An exposed β-sheet poses a mixed chemical problem: its edges offer backbone hydrogen bonds, while its face can set greasy side chains beside charged ones that are costly to bury. The site here, on an archaeal ACT domain-containing protein, was of this kind.

Target sequence: MRVKMSFNLADEPGQLLRVLHPIAEFGGNIREISHLREEKRGNMLPVAVTFDVKDLDQLFKIRDAVEASGIKVASIEPLMEFHRKVVIMVGHVFATNIKDTIDRVLERGVRVKRLVARIKSAEEVSTVKFVLEADTSETLESTLKILKKVASEKNLFIAWS

Starting 63-residue minibinder: QTRRERNKRAVKDMLSNDDSAYDPDYVTLPYDPKSNTFYPVSASEVDDDDEYLSLDDFHFADQ

Backbone model:
Amino acid sequence: MRVKMSFNLADEPGQLLRVLHPIAEFGGNIREISHLREEKRGNMLPVAVTFDVKDLDQLFKIRDAVEASGIKVASIEPLMEFHRKVVIMVGHVFATNIKDTIDRVLERGVRVKRLVARIKSAEEVSTVKFVLEADTSETLESTLKILKKVASEKNLFIAWS
Amino acid sequence: QTRRERNKRAVKDMLSNDDSAYDPDYVTLPYDPKSNTFYPVSASEVDDDDEYLSLDDFHFADQ
Repeated sequence: MRVKMSFNLADEPGQLLRVLHPIAEFGGNIREISHLREEKRGNMLPVAVTFDVKDLDQLFKIRDAVEASGIKVASIEPLMEFHRKVVIMVGHVFATNIKDTIDRVLERGVRVKRLVARIKSAEEVSTVKFVLEADTSETLESTLKILKKVASEKNLFIAWS
Repeated sequence: QTRRERNKRAVKDMLSNDDSAYDPDYVTLPYDPKSNTFYPVSASEVDDDDEYLSLDDFHFADQ
């Protein structure tokens, strides 16, 4: 399971190591470290560490080890496994009403993390990339089916991850 | 076959972040869902932390 553990650290040398060491020592597999500089308050720097653990028992051992080192854990957030899919469409995507295509995607309750288009003109061949996220794989598969149908109706080439 | 090859190349180009592959006649336009508009990439830094994906990770519609 993947978790995001957050701390408020003094903005001093070596403070990050005080949280990383017990995470690694107790078998947490560190995936990401974030400094939340936009939320800095005084001399304290909010930091988040994302890591993998086998189970809750391992998570709580890590939490206890970090707190034993003198650092309070501000929050523990189990990261829901967001399902992600990248869908790319090639053709007259704009000339066949890109807004209709976008609206049909959004009706499925999927989140569009990013939508990027590479175009020369509205009347020429273009490429559109959808970066989709959802709480379930079923939502992504439903959305992909809709995009495949759109591609067939609008004579577009489609590729997906 | 040639159309399929061009389409696969277009997919590959879209997955690349390499500026040396730019076609000066093409404009990359990020989409803003709140305003339902596209805007120029050159005016802002596109935060493109796309997961590294290769063409081999993709499925293509049958033709």

The binder laid its helix on the sheet, paired strands with target residues 115–119 and 158–160, and brought an acidic loop to target Lys113, Arg114 and Lys129. All structures and binding outcomes were computed, not measured. Each candidate was made from the baseline, the best design up to that point. Below, residues numbered up to 63 are the binder's, and higher numbers are the target's.

## Candidate 1: Ala10→Arg and Leu53→Met

Ala10, in the binder's helix, rested on target Val90, and loop residue Leu53 on Val86. Following these edits, the binder was predicted to bind about as strongly as before. Arg10 reached Val125 as well as Val90, and Met53 stayed on Val86. The longer side chains seemed to fit without net benefit, and neither edit was kept.

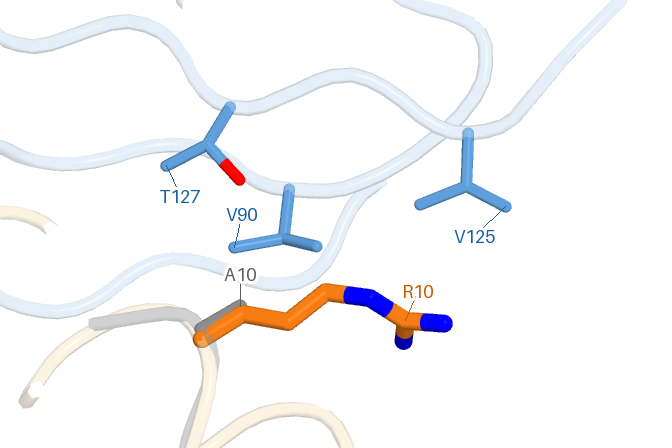
Ala10→Arg, with the old side chain in gray, the new one in orange, and target Val90, Val125 and Thr127 in blue. Here and below, any dashes link polar atoms that lie close in one sampled model; the text follows the consensus of the predictions, so the two can differ.

## Candidate 2: Tyr31→Trp

Tyr31, in the first strand, lay against target Ile102 and Leu115 and paired its backbone with Leu115. With this edit, predicted binding improved. Trp31 preserved those contacts and added Leu106 and Val112, suggesting that the larger indole covered this hydrophobic patch more fully. The edit was carried forward, although binder Asp50 lost its salt bridge to Lys129.

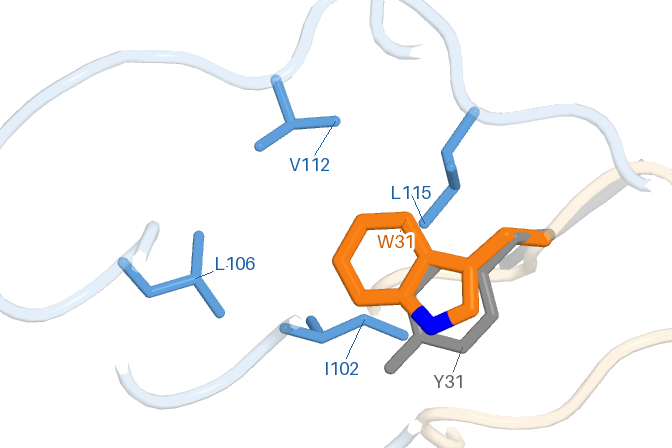
Tyr31→Trp among target Ile102, Leu106, Val112 and Leu115.

## Candidate 3: Ala10→Arg and Asp50→Thr

Ala10 still touched target Val90, while Asp50, in the acidic loop, now leaned on Val131. This variant showed a gain in computed affinity and became the baseline. Arg10 again spanned Val90 and Val125. Thr50 settled against Val86 and Lys129 and hydrogen-bonded to the lysine. Threonine's methyl and hydroxyl plausibly suited this mixed surface, but neither edit was tested alone.

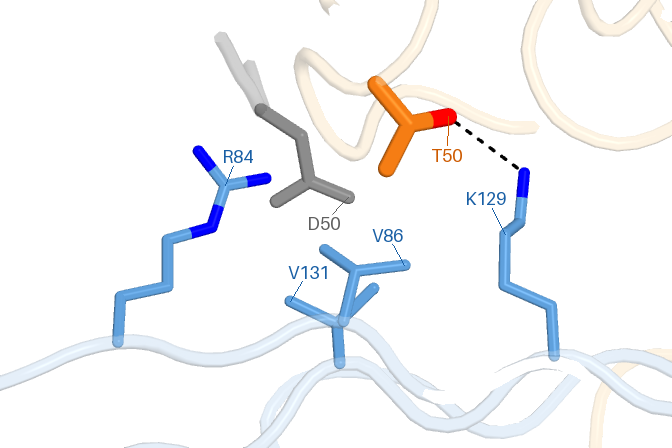
Asp50→Thr near target Arg84, Val86, Lys129 and Val131, with the old binder overlaid on the new pose.

## Candidate 4: Tyr26→Ile and Gln63→Met

Loop residue Tyr26 lay across target Arg118, Ile119 and Lys120 and hydrogen-bonded to the Val125 backbone. Terminal Gln63 touched Phe157. The binder with both edits was a far weaker predicted hit than the baseline and was dropped. It could not be placed reliably on the target. Isoleucine lacks tyrosine's ring and hydroxyl, a plausible cause, though Met63 may have contributed.

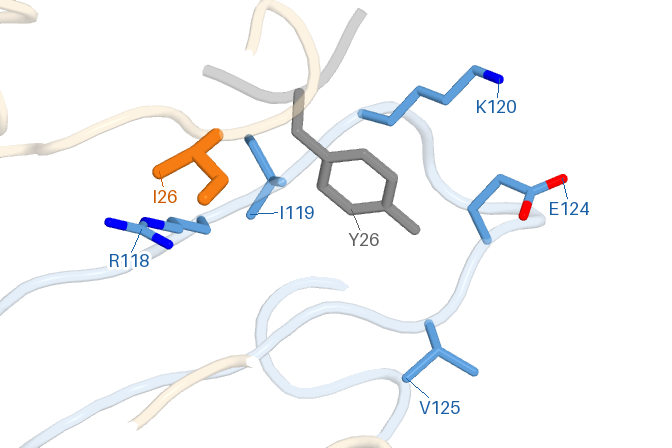
Tyr26→Ile overlaid on the earlier pose, beside target Arg118, Ile119, Lys120 and Val125.

## Candidate 5: Phe58→His

Phe58, just before the third strand, contacted target Val86, Ala159, Trp160 and Ser161. Following this edit, the binder was predicted to bind far more weakly, and the baseline stood. His58 only grazed Trp160, and the acidic loop's contacts rearranged. The polar imidazole was probably a poor match for this largely nonpolar spot.

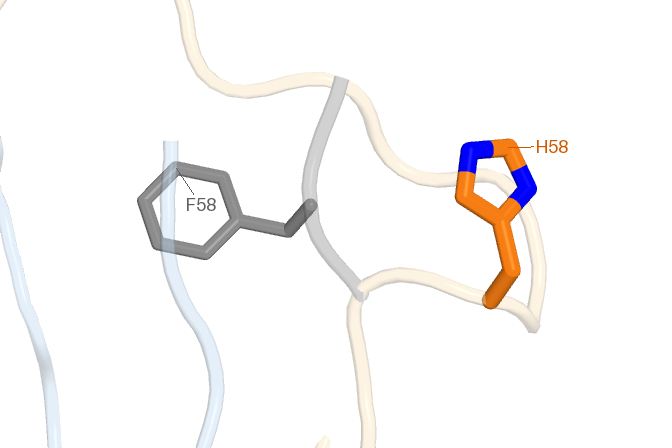
Phe58→His, with the old binder overlaid on the new pose.

## Candidate 6: Thr50→Asn

Thr50 sat against target Val86 and Lys129, hydrogen-bonding to the latter. With asparagine there, modelled binding suffered, so threonine stayed. Asn50 retained the hydrogen bond but gave up the packing against both residues. New salt bridges from binder Asp47 and Asp49 to Arg114 did not compensate, which suggested that threonine's nonpolar part mattered.

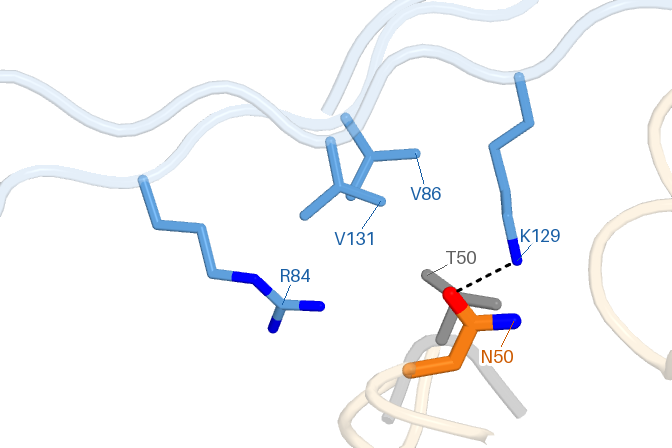
Thr50→Asn near target Arg84, Val86, Lys129 and Val131.

## Candidate 7: Phe60→Leu

Phe60, in the third strand, covered target Phe157 and Ala159. The variant showed essentially no change in predicted affinity and was not adopted. Leu60 touched the same pair, so an aromatic ring seemed unnecessary here. Hydrogen bonds from binder Met14 and Asn17 to Lys129 also vanished, among other shifts, a reminder that lost contacts need not bring a net penalty.

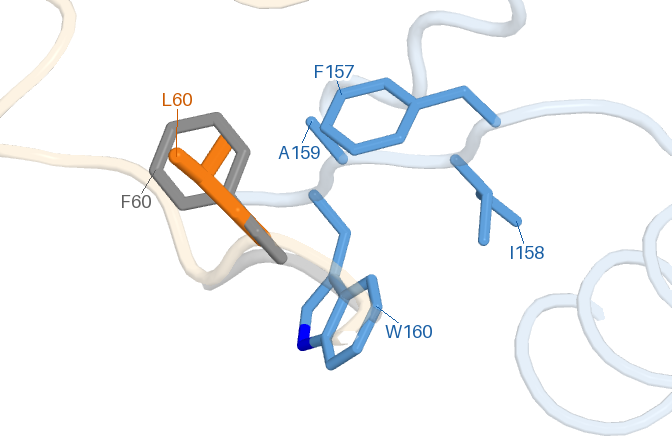
Phe60→Leu beside target Phe157, Ile158, Ala159 and Trp160.

## Candidate 8: Phe38→Trp

Phe38, in the second strand, nestled among target Phe94, Ile98, Ile102, Leu115 and Ala117. The binder with tryptophan was a stronger predicted hit and became the baseline. Trp38 had the same partners, so the contacts alone did not explain the gain. Its larger ring may have filled the hydrophobic site more closely.

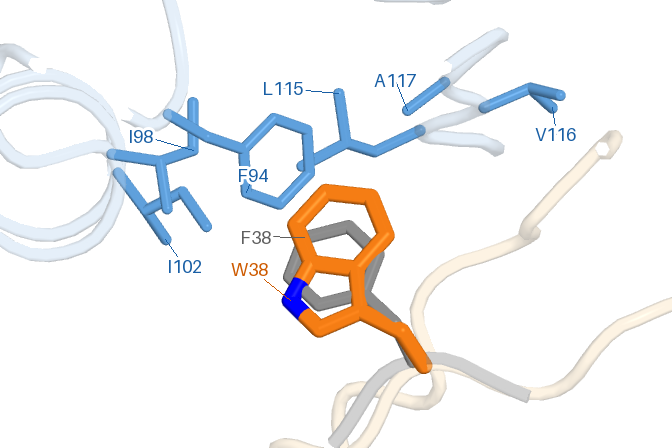
Phe38→Trp among target Phe94, Ile98, Ile102, Leu115 and Ala117.

## Candidate 9: Val27→Asp

Val27, in the first strand, paired its backbone with target Ile119. Following this edit, the binder was expected to bind more weakly, and valine was retained. Asp27 kept the pairing, but nearby binder Asp23 lost its salt bridge to Lys120. Aspartate favors β-strands much less than valine does and may have unsettled this segment.

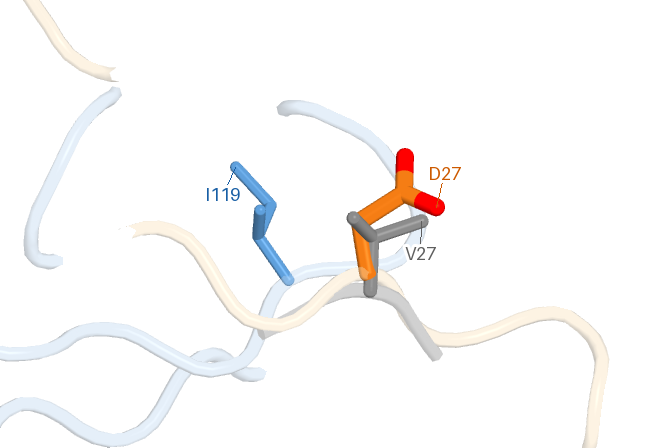
Val27→Asp beside target Ile119.

## Candidate 10: Met14→Trp and Leu29→Met

From the helix, Met14 reached target Ile88 and residues 116–118 and 127–129, with a hydrogen bond to Lys129. Strand residue Leu29 paired with Ala117 and touched Ile119. With these edits, predicted binding suffered, and both were discarded. Met29 preserved leucine's contacts, whereas Trp14 lost Ile88 and the hydrogen bond, and binder Arg10 left Val90. A rigid indole may have shifted the helix, though its effect was not isolated.

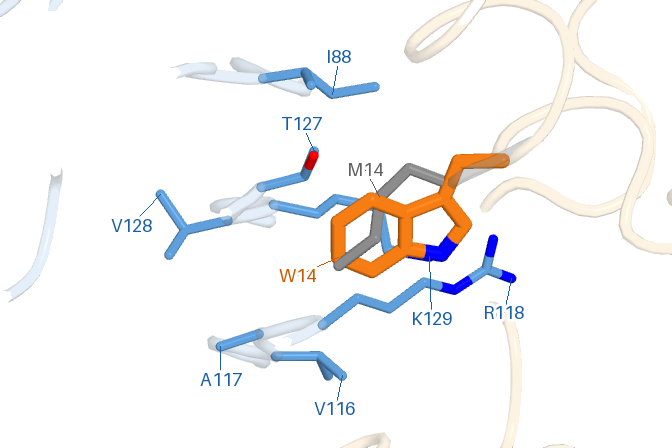
Met14→Trp among target Ile88, Val116, Arg118, Thr127 and Lys129.

## Candidate 11: Met14→Gln and Leu29→Trp

The baseline still had Met14 on the target's sheet face and Leu29 beside Ala117 and Ile119. This variant showed a large loss in computed affinity and was set aside. No dependable binding arrangement emerged. A polar amide in methionine's place, excess bulk at position 29, or both could have been responsible.

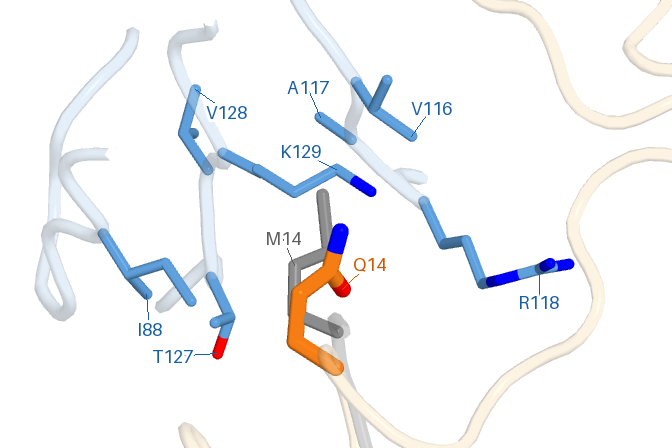
Met14→Gln with target Ile88, Val116, Arg118, Thr127 and Lys129.

## Candidate 12: Tyr22→Pro and Thr28→Ile

Loop residue Tyr22 leaned on target Arg118, while strand residue Thr28 only brushed residues 116–118. The binder with both edits was a weaker predicted hit than the baseline and was not kept. Ile28 now pressed on Arg118, but Pro22 made no lasting contact. Losing the tyrosine ring or constraining the loop may have outweighed any benefit from isoleucine.

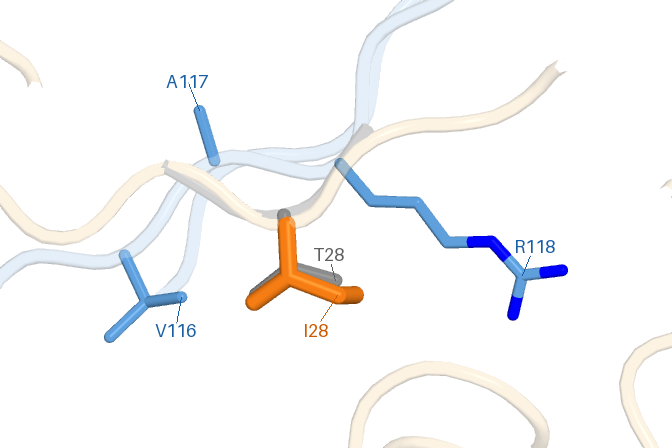
Thr28→Ile beside target Val116, Ala117 and Arg118.

## Candidate 13: Ala61→Glu

Ala61, in the third strand, paired its backbone with target Ile158. Following this edit, the binder was predicted to bind more strongly and became the baseline. Glu61 kept the pairing and lay against Trp160, while binder Asp62 gained contact with Phe157, and Gln63 with Ala151 and Ser152. Glutamate's methylene groups and a better-seated tail were plausible reasons, as no new salt bridge appeared.

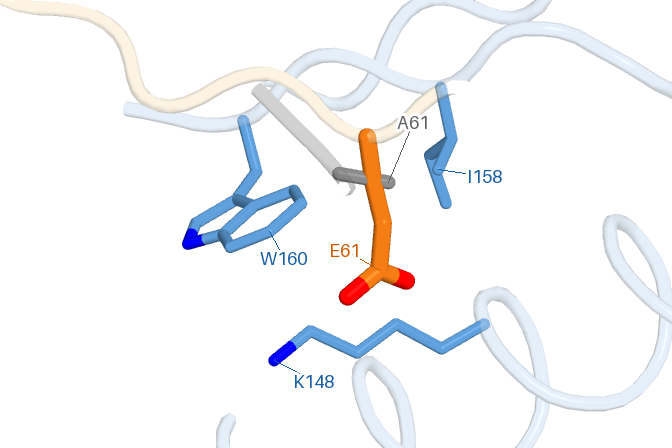
Ala61→Glu near target Lys148, Ile158 and Trp160.

## Candidate 14: Asp48→Glu and Leu53→Glu

Loop residue Asp48 formed a salt bridge with target Lys129 and a backbone hydrogen bond to Arg84, and touched Arg114 and Val131. Leu53 rested on Val86. With these edits, modelled binding suffered badly, and the baseline stood. Glu53 stayed on Val86 and gained a salt bridge to Arg84, but Glu48 had no stable partner, and binder Thr50 lost its Val86 contact and Lys129 hydrogen bond. Whichever edit was responsible, the loop's fit seemed to matter more than added negative charge.

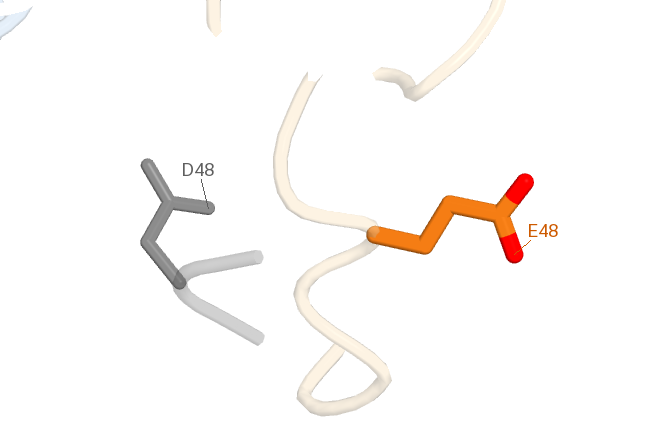
Asp48→Glu, with the old binder overlaid on the new pose.

## Candidate 15: Asn7→Gln

Asn7, in the helix, touched target Val90 and Phe157. The variant showed a loss in predicted affinity and was dropped. Gln7 kept Phe157 but no longer met Val90. Since both side chains end in an amide, the extra methylene probably spoiled a close fit.

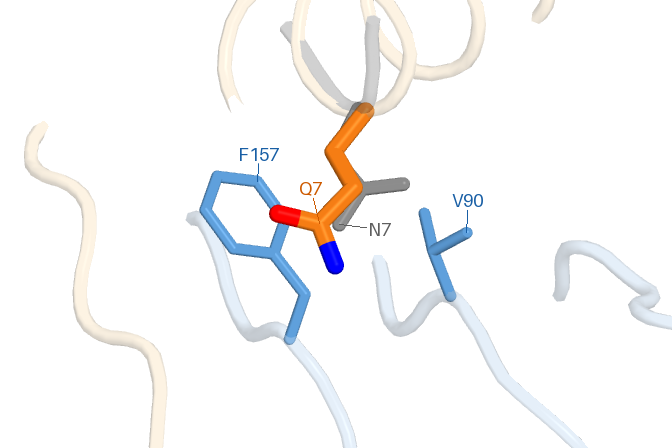
Asn7→Gln beside target Val90 and Phe157.

## Candidate 16: Lys34→Glu and His59→Gly

Loop residue Lys34 had no consistent target partner, whereas His59, in the third strand, met target Trp160 through both backbone pairing and packing. The binder with these edits was a far weaker predicted hit and was discarded. Its placement on the target was uncertain. Glycine removes the side chain and loosens strands, making it the likelier cause, but the charge reversal could not be excluded.

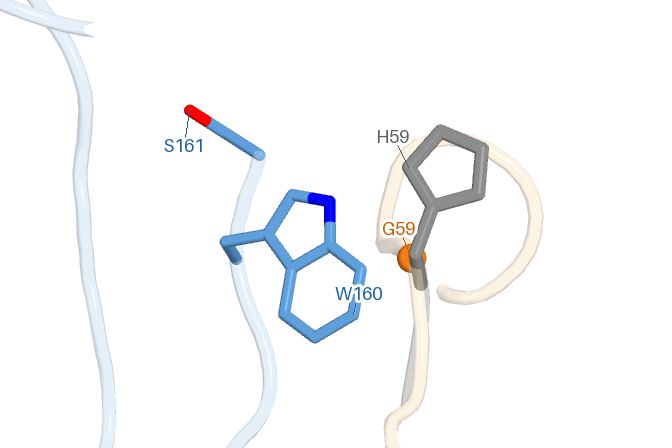
His59→Gly with target Trp160 and Ser161.

## Candidate 17: Pro30→Arg and Phe58→Leu

Pro30, in the first strand, skimmed target residues 114–116, and Phe58 contacted Val86, Ala159, Trp160 and Ser161. Following these edits, the binder was predicted to bind more strongly, and both were kept. Arg30 lay against Arg114 despite their like charges, while Leu58 retained only Trp160 and Ser161. Binder Trp31 renewed its contact with Leu106, and Trp38 exchanged Ile98 for Val116. These contacts did not clearly explain the gain. Removing proline may have eased strand pairing while leucine, unlike histidine, kept position 58 nonpolar, but neither edit was isolated.

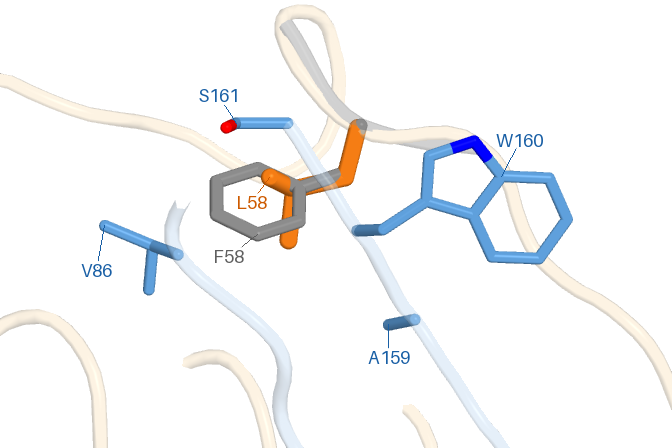
Phe58→Leu near target Val86, Ala159, Trp160 and Ser161.

## The resulting design

Candidate 17 was the best overall, carrying Ala10→Arg, Pro30→Arg, Tyr31→Trp, Phe38→Trp, Asp50→Thr, Phe58→Leu and Ala61→Glu. Its predicted binding was far better than the starting design's, and its interface was modelled with confidence.

Final sequence: QTRRERNKRRVKDMLSNDDSAYDPDYVTLRWDPKSNTWYPVSASEVDDDTEYLSLDDLHFEDQ

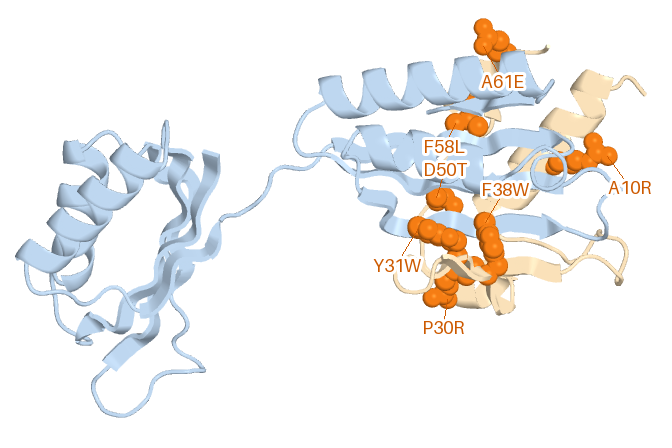
The final complex, with the target in pale blue, the binder in pale orange, and side chains that differ from the start as orange spheres.

## What this target wants from a binder

The predictions favored a binder that paired with both target strands, through positions 27, 29 and 31 on one side and 59 and 61 on the other. The clearest gains came from tryptophan at 31 and 38, on the hydrophobic patch around target Ile102 and Leu115, and from glutamate at 61 against Trp160.

Across the sheet face, they favored a short amide at binder position 7, threonine at 50 and a nonpolar residue at 58, while 60 accepted phenylalanine or leucine. Flexible Met14, aromatic Tyr22, Tyr26 and His59, and short, acidic Asp48 looked worth preserving, although each was changed only alongside another edit. The arginines at 10 and 30 were likewise never tested alone.

The predictions disfavored aspartate at strand position 27, histidine at 58, asparagine at 50 and a longer amide at 7. Even near the target's basic residues, extra salt bridges did not make up for a poorer fit.